The target is YhbY, a small RNA-binding protein involved in ribosome assembly, and the binder is a nanobody of 125 residues.

Target sequence: MSSLSPKEKRRLADSVQQEAPHVHVGKRGLCSEVLDEIDRQLEAREVIKVRILKSALQVENCDRKTLAKKLAEAVGAEILDIRGLTAVLYRKRRLYKR

Starting nanobody: EVQLLESGGGLVQPGGSLRLSCAASGRDLSAYPMGWFRQAPGKGREFVATISREFGVTYYGDSVKGRFTISRDNSKNTAYLQMNSLRAEDTAVYYCAADKQSGPGKGRFENSEYWGQGTQVTVSS

A model of the two together, with the target as the first chain:
Amino acid sequence: MSSLSPKEKRRLADSVQQEAPHVHVGKRGLCSEVLDEIDRQLEAREVIKVRILKSALQVENCDRKTLAKKLAEAVGAEILDIRGLTAVLYRKRRLYKR
Amino acid sequence: EVQLLESGGGLVQPGGSLRLSCAASGRDLSAYPMGWFRQAPGKGREFVATISREFGVTYYGDSVKGRFTISRDNSKNTAYLQMNSLRAEDTAVYYCAADKQSGPGKGRFENSEYWGQGTQVTVSS
Repeated sequence: MSSLSPKEKRRLADSVQQEAPHVHVGKRGLCSEVLDEIDRQLEAREVIKVRILKSALQVENCDRKTLAKKLAEAVGAEILDIRGLTAVLYRKRRLYKR
Repeated sequence: EVQLLESGGGLVQPGGSLRLSCAASGRDLSAYPMGWFRQAPGKGREFVATISREFGVTYYGDSVKGRFTISRDNSKNTAYLQMNSLRAEDTAVYYCAADKQSGPGKGRFENSEYWGQGTQVTVSS
């Protein structure tokens, strides 16, 4: 289960509410290049807004909630919010030792 | 506890194919994302492919895209790596891993909970 409280989840989702989507998922679906971009954005920002284009739903042959779950599972992220064709994902940055 | 055992390695000519298997015991693999990693002599461990737990979303390293296919058969408690168009640079010990999270990113293999002992793949003419 998530270590985030419901209050923490709302705060994080609200933090990106007014931002433009950081990543779009379209006709390429959940291909490796798209997953790489989402991974980079999660590592940089921890909280990202993903726009799910209708073409992604067609290519992946699923509804928006299922596609958001597939994506979150694939990148090891937690879903903070799903509204319309937008999903907010969270993943804590990996710790690097130098 | 999950115990993983790889098989299917061997000697093959360039352009050939092999299918690796990763049989699990102890626990049901359907609860885990699965991955394949490899280590060539004198090099660090390299990510090869992952497959997610529920939805079967696959992700491949750049060097193997289009040539390798990861799959799973939960009824046999087994994961597979189909390797086609093999090249000399694919020579390595191949390891399967089970982890609570799958996905891209180099750090994920460091968090894998269970690892097999490896199977050797040698591509040589």

The site is a mostly helical surface of YhbY. One stretch supplies S32, E33, L35, D36 and D39, another runs from T66 to V75, and nearby loops add G76, R91 and R94. The nanobody meets it mainly through two of its binding loops, CDR2 and CDR3. Residues are numbered sequentially along each chain, without an antibody numbering scheme.

None of these nanobodies has been made or assayed, so every structure and every effect on binding is a prediction. Each round alters the current lead, the best design up to that point, and is judged against it.

## Round 1: position 104

The substitution P104->I, in CDR3, is predicted to strengthen binding. The proline rests against the target's L35, D39 and V75. Isoleucine keeps L35, trades the other two for A74, and forms a backbone-to-backbone hydrogen bond with that alanine. Proline has no amide hydrogen to donate and restricts the shape of the loop, so replacing it plausibly frees the backbone to pair with the target while keeping a nonpolar side chain beside L35. This design becomes the current lead.

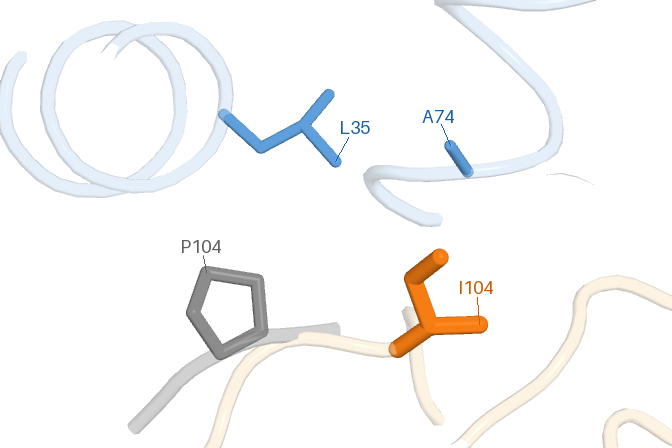
P104->I beside the target's L35 and A74, with the old binder laid onto the new pose, the old side chain in gray, the new one in orange and target residues in blue. Dashes in these pictures mark polar contacts in a single prediction; the description keeps to bonds found in a majority of the models.

## Round 2: position 52

With S52->L in CDR2, the nanobody is far less likely to bind, by the model. The serine lies against the target's E73 and hydrogen-bonds to it. With leucine, the prediction cannot settle on a reliable pose, so there are no new contacts to interpret. A reasonable inference is that a small hydroxyl suits this spot, whereas a larger, greasy side chain crowds the glutamate and offers it no partner. The lead keeps serine.

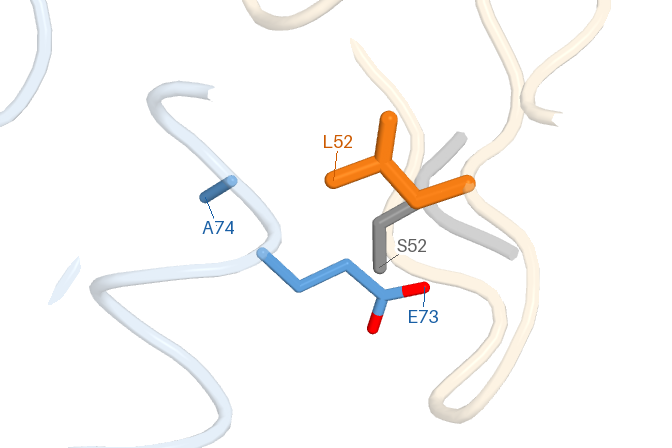
S52->L, shown with the target's E73 and A74.

## Round 3: position 103

G103->E, in CDR3, scores below the current lead. The glycine only grazes the target's A74, V75 and G76. Glutamate leans on G76 and forms salt bridges with the target's R91 and R94, but it also brings its negative charge close to the target's D39. Elsewhere, the binder's R53 loses a salt bridge to E73. Repulsion, or the loss of glycine's compactness and flexibility, may outweigh the new ion pairs. Glycine stays.

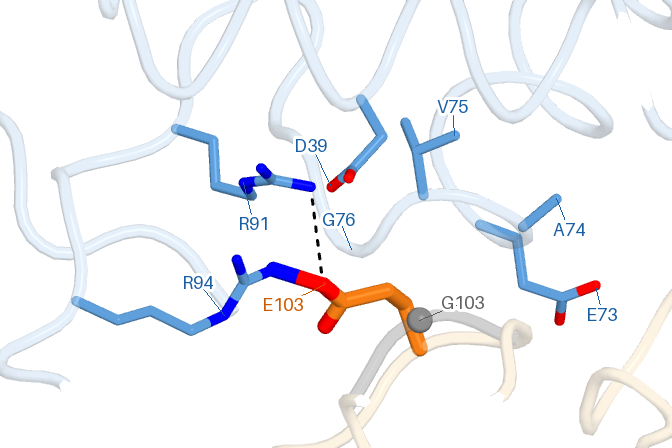
G103->E among the target's D39, V75, G76, R91 and R94.

## Round 4: position 55

Enlarging a CDR2 ring with F55->W is predicted to destabilize the complex. Phenylalanine lies across the target's K69, K70 and E73, whose long side chains offer nonpolar stems to rest on, and its backbone hydrogen-bonds to E73. Tryptophan keeps all of this and reaches the target's T66 as well. The contacts do not explain the decline, though the double ring may simply fit less comfortably. The substitution is dropped.

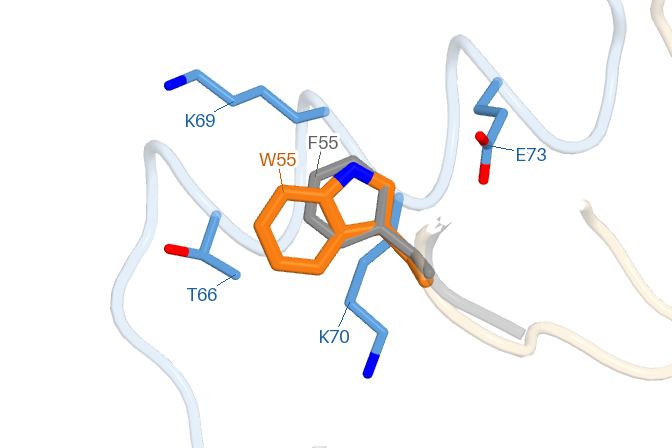
F55->W against the target's T66, K69, K70 and E73.

## Round 5: position 59

Y59->R, also in CDR2, is predicted to weaken binding. Tyrosine covers the target's S32 and L35 and both touches and hydrogen-bonds to D36. Arginine forms a salt bridge with D36 and keeps L35, but gives up the other packing. The binder's V57 also loses the target's L30, and its K65 loses a salt bridge with E33, although its R108 gains contact with R91. A ring that combines broad packing with a hydrogen bond seems to serve better here than a complementary charge, and tyrosine is retained.

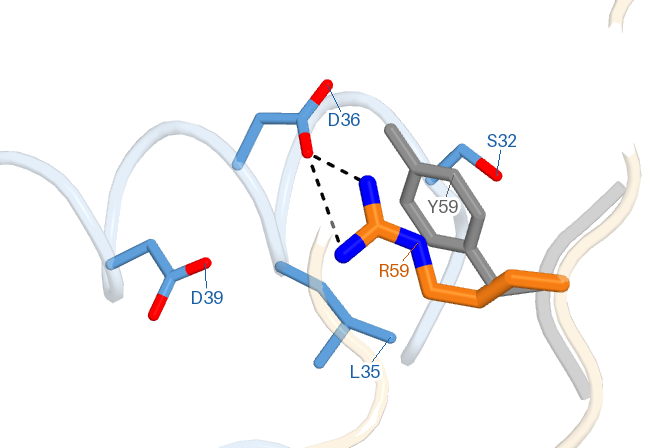
Y59->R next to the target's S32, L35, D36 and D39.

## Round 6: position 105

G105->L, in CDR3, is predicted to stabilize the complex. The glycine has no lasting contact with the target, while leucine settles against L35, D39 and V75, the same trio that the binder's P104 touches in the starting design. Covering the two nonpolar residues is the likely benefit. It comes even though the binder's R53 loses its packing and salt bridge with the target's E73. Leucine joins I104 in the current lead.

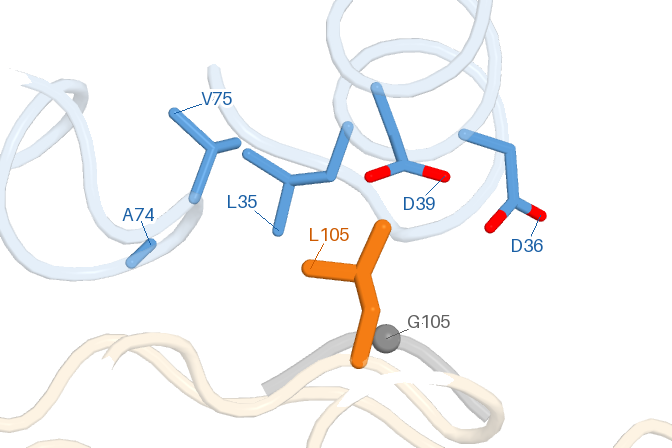
G105->L with the target's L35, D39 and V75.

## Round 7: positions 53 and 55

Two CDR2 substitutions together, R53->K and F55->Y, score above the current lead. Lysine makes the same backbone hydrogen bond to the target's E73 as arginine does. Tyrosine, like phenylalanine in this lead, lies on the target's T66, K69, K70 and E73 and bonds to E73 through its backbone. Both changes are conservative, keeping a positive charge and a single aromatic ring respectively. The unchanged contacts do not account for the gain, and neither substitution can be credited alone. Both are carried forward.

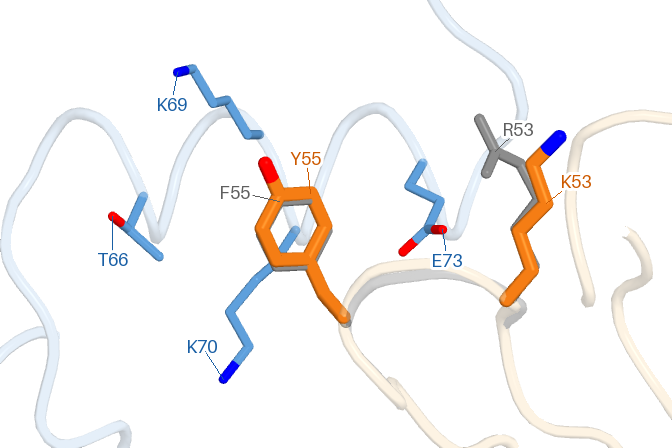
R53->K and F55->Y, with the target's T66, K69, K70 and E73.

## Round 8: position 102

S102->K, in CDR3, leaves predicted binding about where it was. Serine brushes the target's M1 and G76, and lysine brushes E73 and G76. The added positive charge forms no salt bridge with that glutamate, which suggests that this side chain sits at the margin of the interface. The current lead is unchanged.

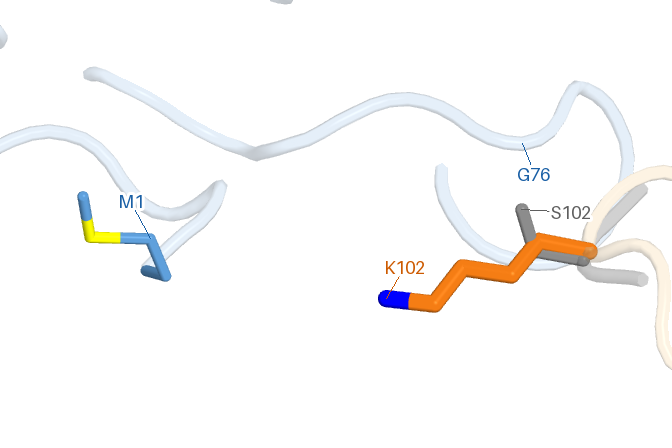
S102->K near the target's M1 and G76.

## Round 9: position 55

Y55->S is predicted to weaken binding sharply. Of the four target residues under the tyrosine, serine packs only against K70, although it keeps the backbone bond to E73 and adds another hydrogen bond to it. The whole pose shifts. The binder's E54 gains packing and a salt bridge with the target's K69, and its K53 now touches E73, but S52 loses its hold on E73 and K53 loses its backbone bond. Taken with round 4, this suggests that a single ring is the size that seats CDR2 best. Tyrosine stays.

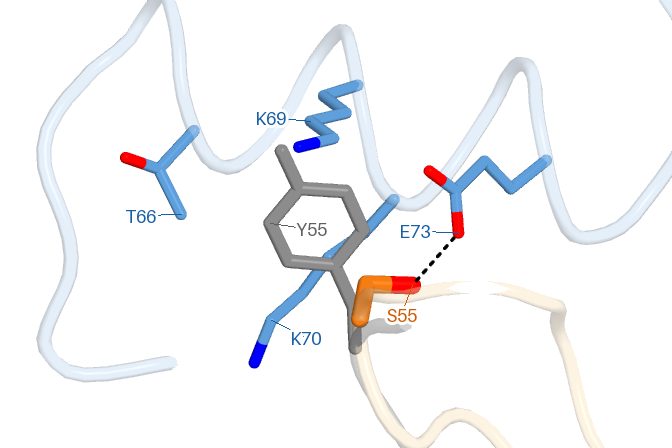
Y55->S, shown with the target's T66, K69, K70 and E73.

## Round 10: position 105

L105->V scores about level with the current lead. The shorter valine still meets the target's L35 and D39 but no longer reaches V75. Elsewhere, the binder's R108 gains a salt bridge with D39, its K53 loses the backbone bond to E73, and its Y55 loses T66. A smaller aliphatic side chain apparently does much the same job, but with no clear gain, leucine remains.

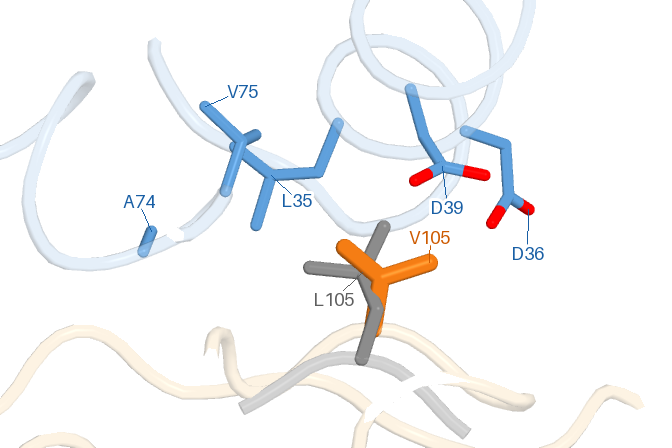
L105->V beside the target's L35, D39 and V75.

## Round 11: positions 99 and 102

Combining D99->A with S102->K in CDR3 makes the nanobody neither more nor less likely to bind, by the model. The binder's position 99 has no persistent target contact as aspartate or alanine. At 102, a light touch on the target's M1 and G76 narrows to G76 alone. The salt bridge from the binder's R108 to the target's D39 appears again, with no net benefit. Since S102->K is also neutral alone, D99->A probably matters little. Neither is kept.

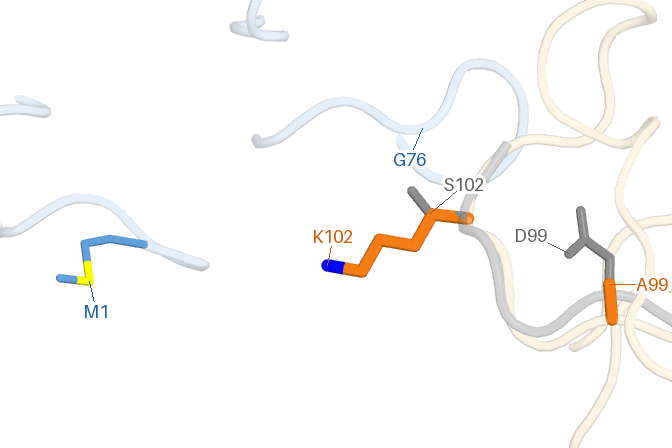
The D99->A and S102->K design, with the target's M1 and G76.

## Round 12: positions 106 and 107

K106->Y and G107->W, both in CDR3, have little predicted effect on the stability of the complex. Neither residue at 106 engages the target steadily. The glycine at 107 has a backbone hydrogen bond to the target's R94, which tryptophan loses without finding another contact. The binder's K53 and Y55 lose their links to E73 and T66 respectively, while its R108 moves away from the like-charged R94. Losses and relief may cancel, and large rings seem to add little without a surface to lie on. The pair is set aside.

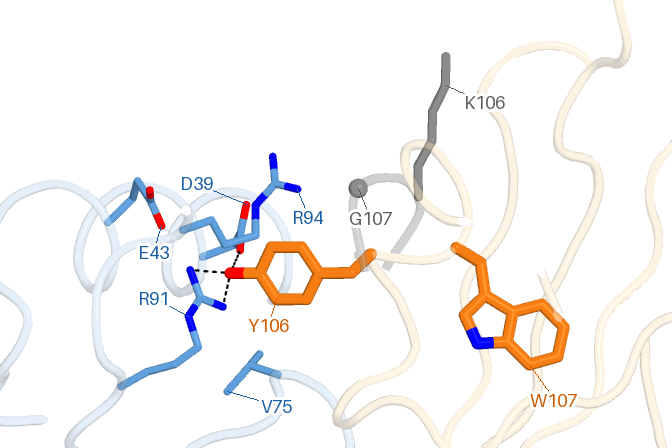
K106->Y and G107->W near the target's D39, E43, V75, R91 and R94, with the old binder laid onto the new pose.

## Round 13: position 103

G103->N makes the design less likely to bind, by the model. Glycine skims the target from E73 to G76, whereas asparagine packs on V75 and hydrogen-bonds to its backbone. The binder's R108 gains the D39 salt bridge, and its K53 and Y55 lose their links to E73 and T66, but those same shifts accompany the neutral result of round 10. Both a charged and an uncharged replacement have now fared worse despite new contacts, which points to glycine's small size or backbone freedom as what matters. The lead keeps it.

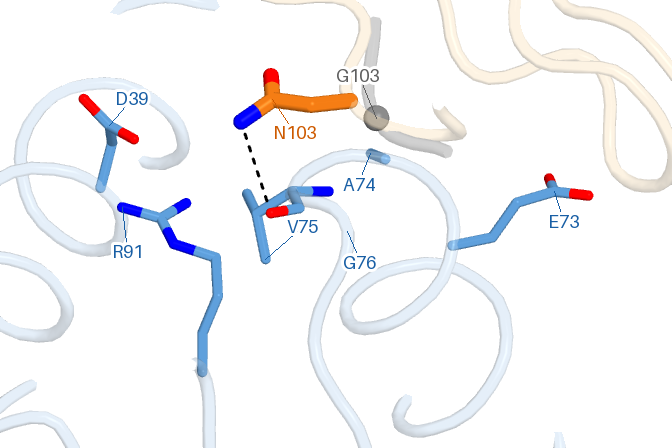
G103->N alongside the target's E73, A74, V75 and G76.

## Round 14: position 104

I104->Y scores far below the current lead. Isoleucine sits on the target's A74 and pairs with it backbone to backbone. Tyrosine does neither, making only glancing contact with A74, V75 and R94. Its neighbors suffer too: the binder's L105 loses V75 and its G107 loses the bond to R94, while farther off its Y55 loses T66. The ring is probably too bulky to let CDR3 lie close to the helix. Isoleucine is retained.

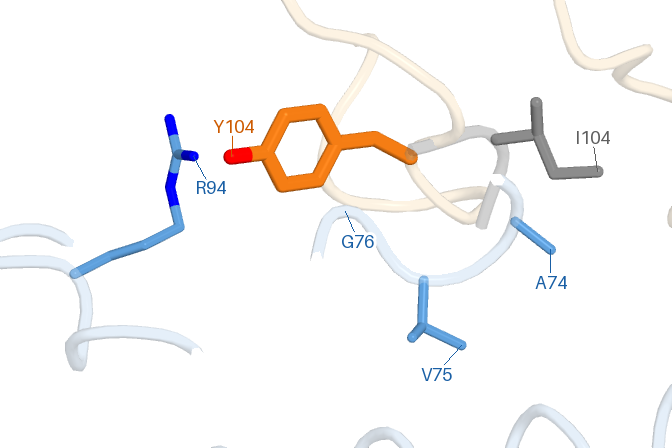
I104->Y with the target's A74, V75, G76 and R94.

## Round 15: positions 29 and 102

L29->F in CDR1, together with S102->G in CDR3, is predicted to leave binding essentially unchanged. The binder's position 29 makes no stable target contact either way, and glycine at 102 keeps only a faint touch on the target's G76. The binder's R108 gains the D39 salt bridge and its K53 loses the backbone bond to E73. Both substituted positions appear peripheral, and neither change is adopted.

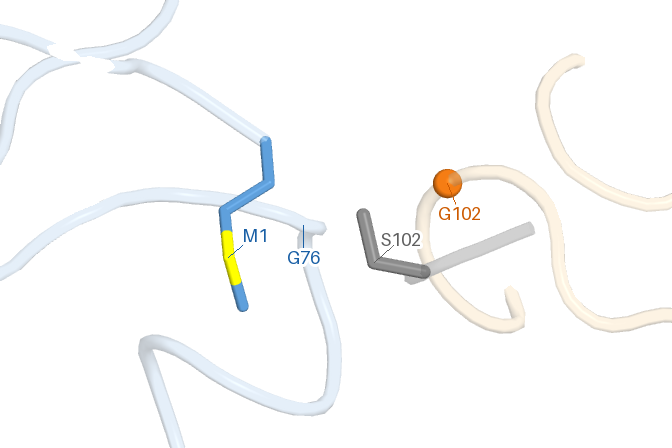
S102->G near the target's M1 and G76.

## Round 16: position 105

L105->Y is predicted to destabilize the complex severely. Tyrosine keeps leucine's contacts with the target's L35 and D39, but leaves V75 for D36, to which it hydrogen-bonds. The binder's K53 and Y60 lose backbone bonds to the target's E73 and S32 respectively. Valine also gives up V75 at little cost, so that loss is an unlikely explanation. More plausibly, the large ring intrudes where the binder's Y59 already engages D36 and disturbs the fit. Leucine stays.

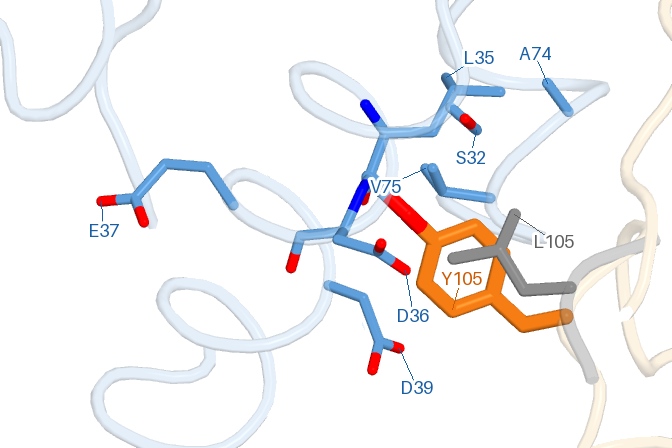
L105->Y among the target's S32, L35, D36, D39 and V75.

## The resulting design

The best design overall is the one from round 7, carrying R53->K, F55->Y, P104->I and G105->L. It scores far above the starting nanobody, and its interface is predicted with confidence.

Final nanobody: EVQLLESGGGLVQPGGSLRLSCAASGRDLSAYPMGWFRQAPGKGREFVATISKEYGVTYYGDSVKGRFTISRDNSKNTAYLQMNSLRAEDTAVYYCAADKQSGILKGRFENSEYWGQGTQVTVSS

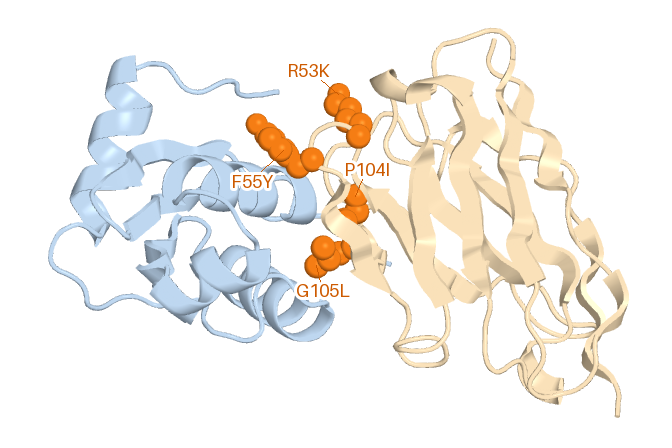
The whole final complex, with the target in pale blue, the binder in pale orange and the side chains that differ from the start as orange spheres.

## What this target wants

The predictions favor a CDR2 gathered around the target's E73, with a small hydrogen-bonding serine at binder position 52 and backbone bonds from 53 to 55. They favor a single aromatic ring at 55, lying across the target's T66, K69 and K70, with the Y55 and K53 pairing scoring best. Tyrosine is preferred over arginine at 59, where it covers the target's S32, L35 and D36. The binder's V57, Y60 and K65 add supporting contacts, though none is varied here.

In CDR3, the predictions favor glycine at 103, isoleucine at 104 with its backbone paired to the target's A74, and leucine or valine at 105 against the target's L35 and D39. The changes tried at binder positions 29, 99, 102, 106 and 107 make little difference.

By the model, the things to avoid are leucine at 52, serine or tryptophan at 55, glutamate or asparagine at 103, and tyrosine at 104 or 105. Although the site is rich in charges, an added salt bridge or hydrogen bond is no guarantee of stronger predicted binding, and side chains sized to the available space fare best.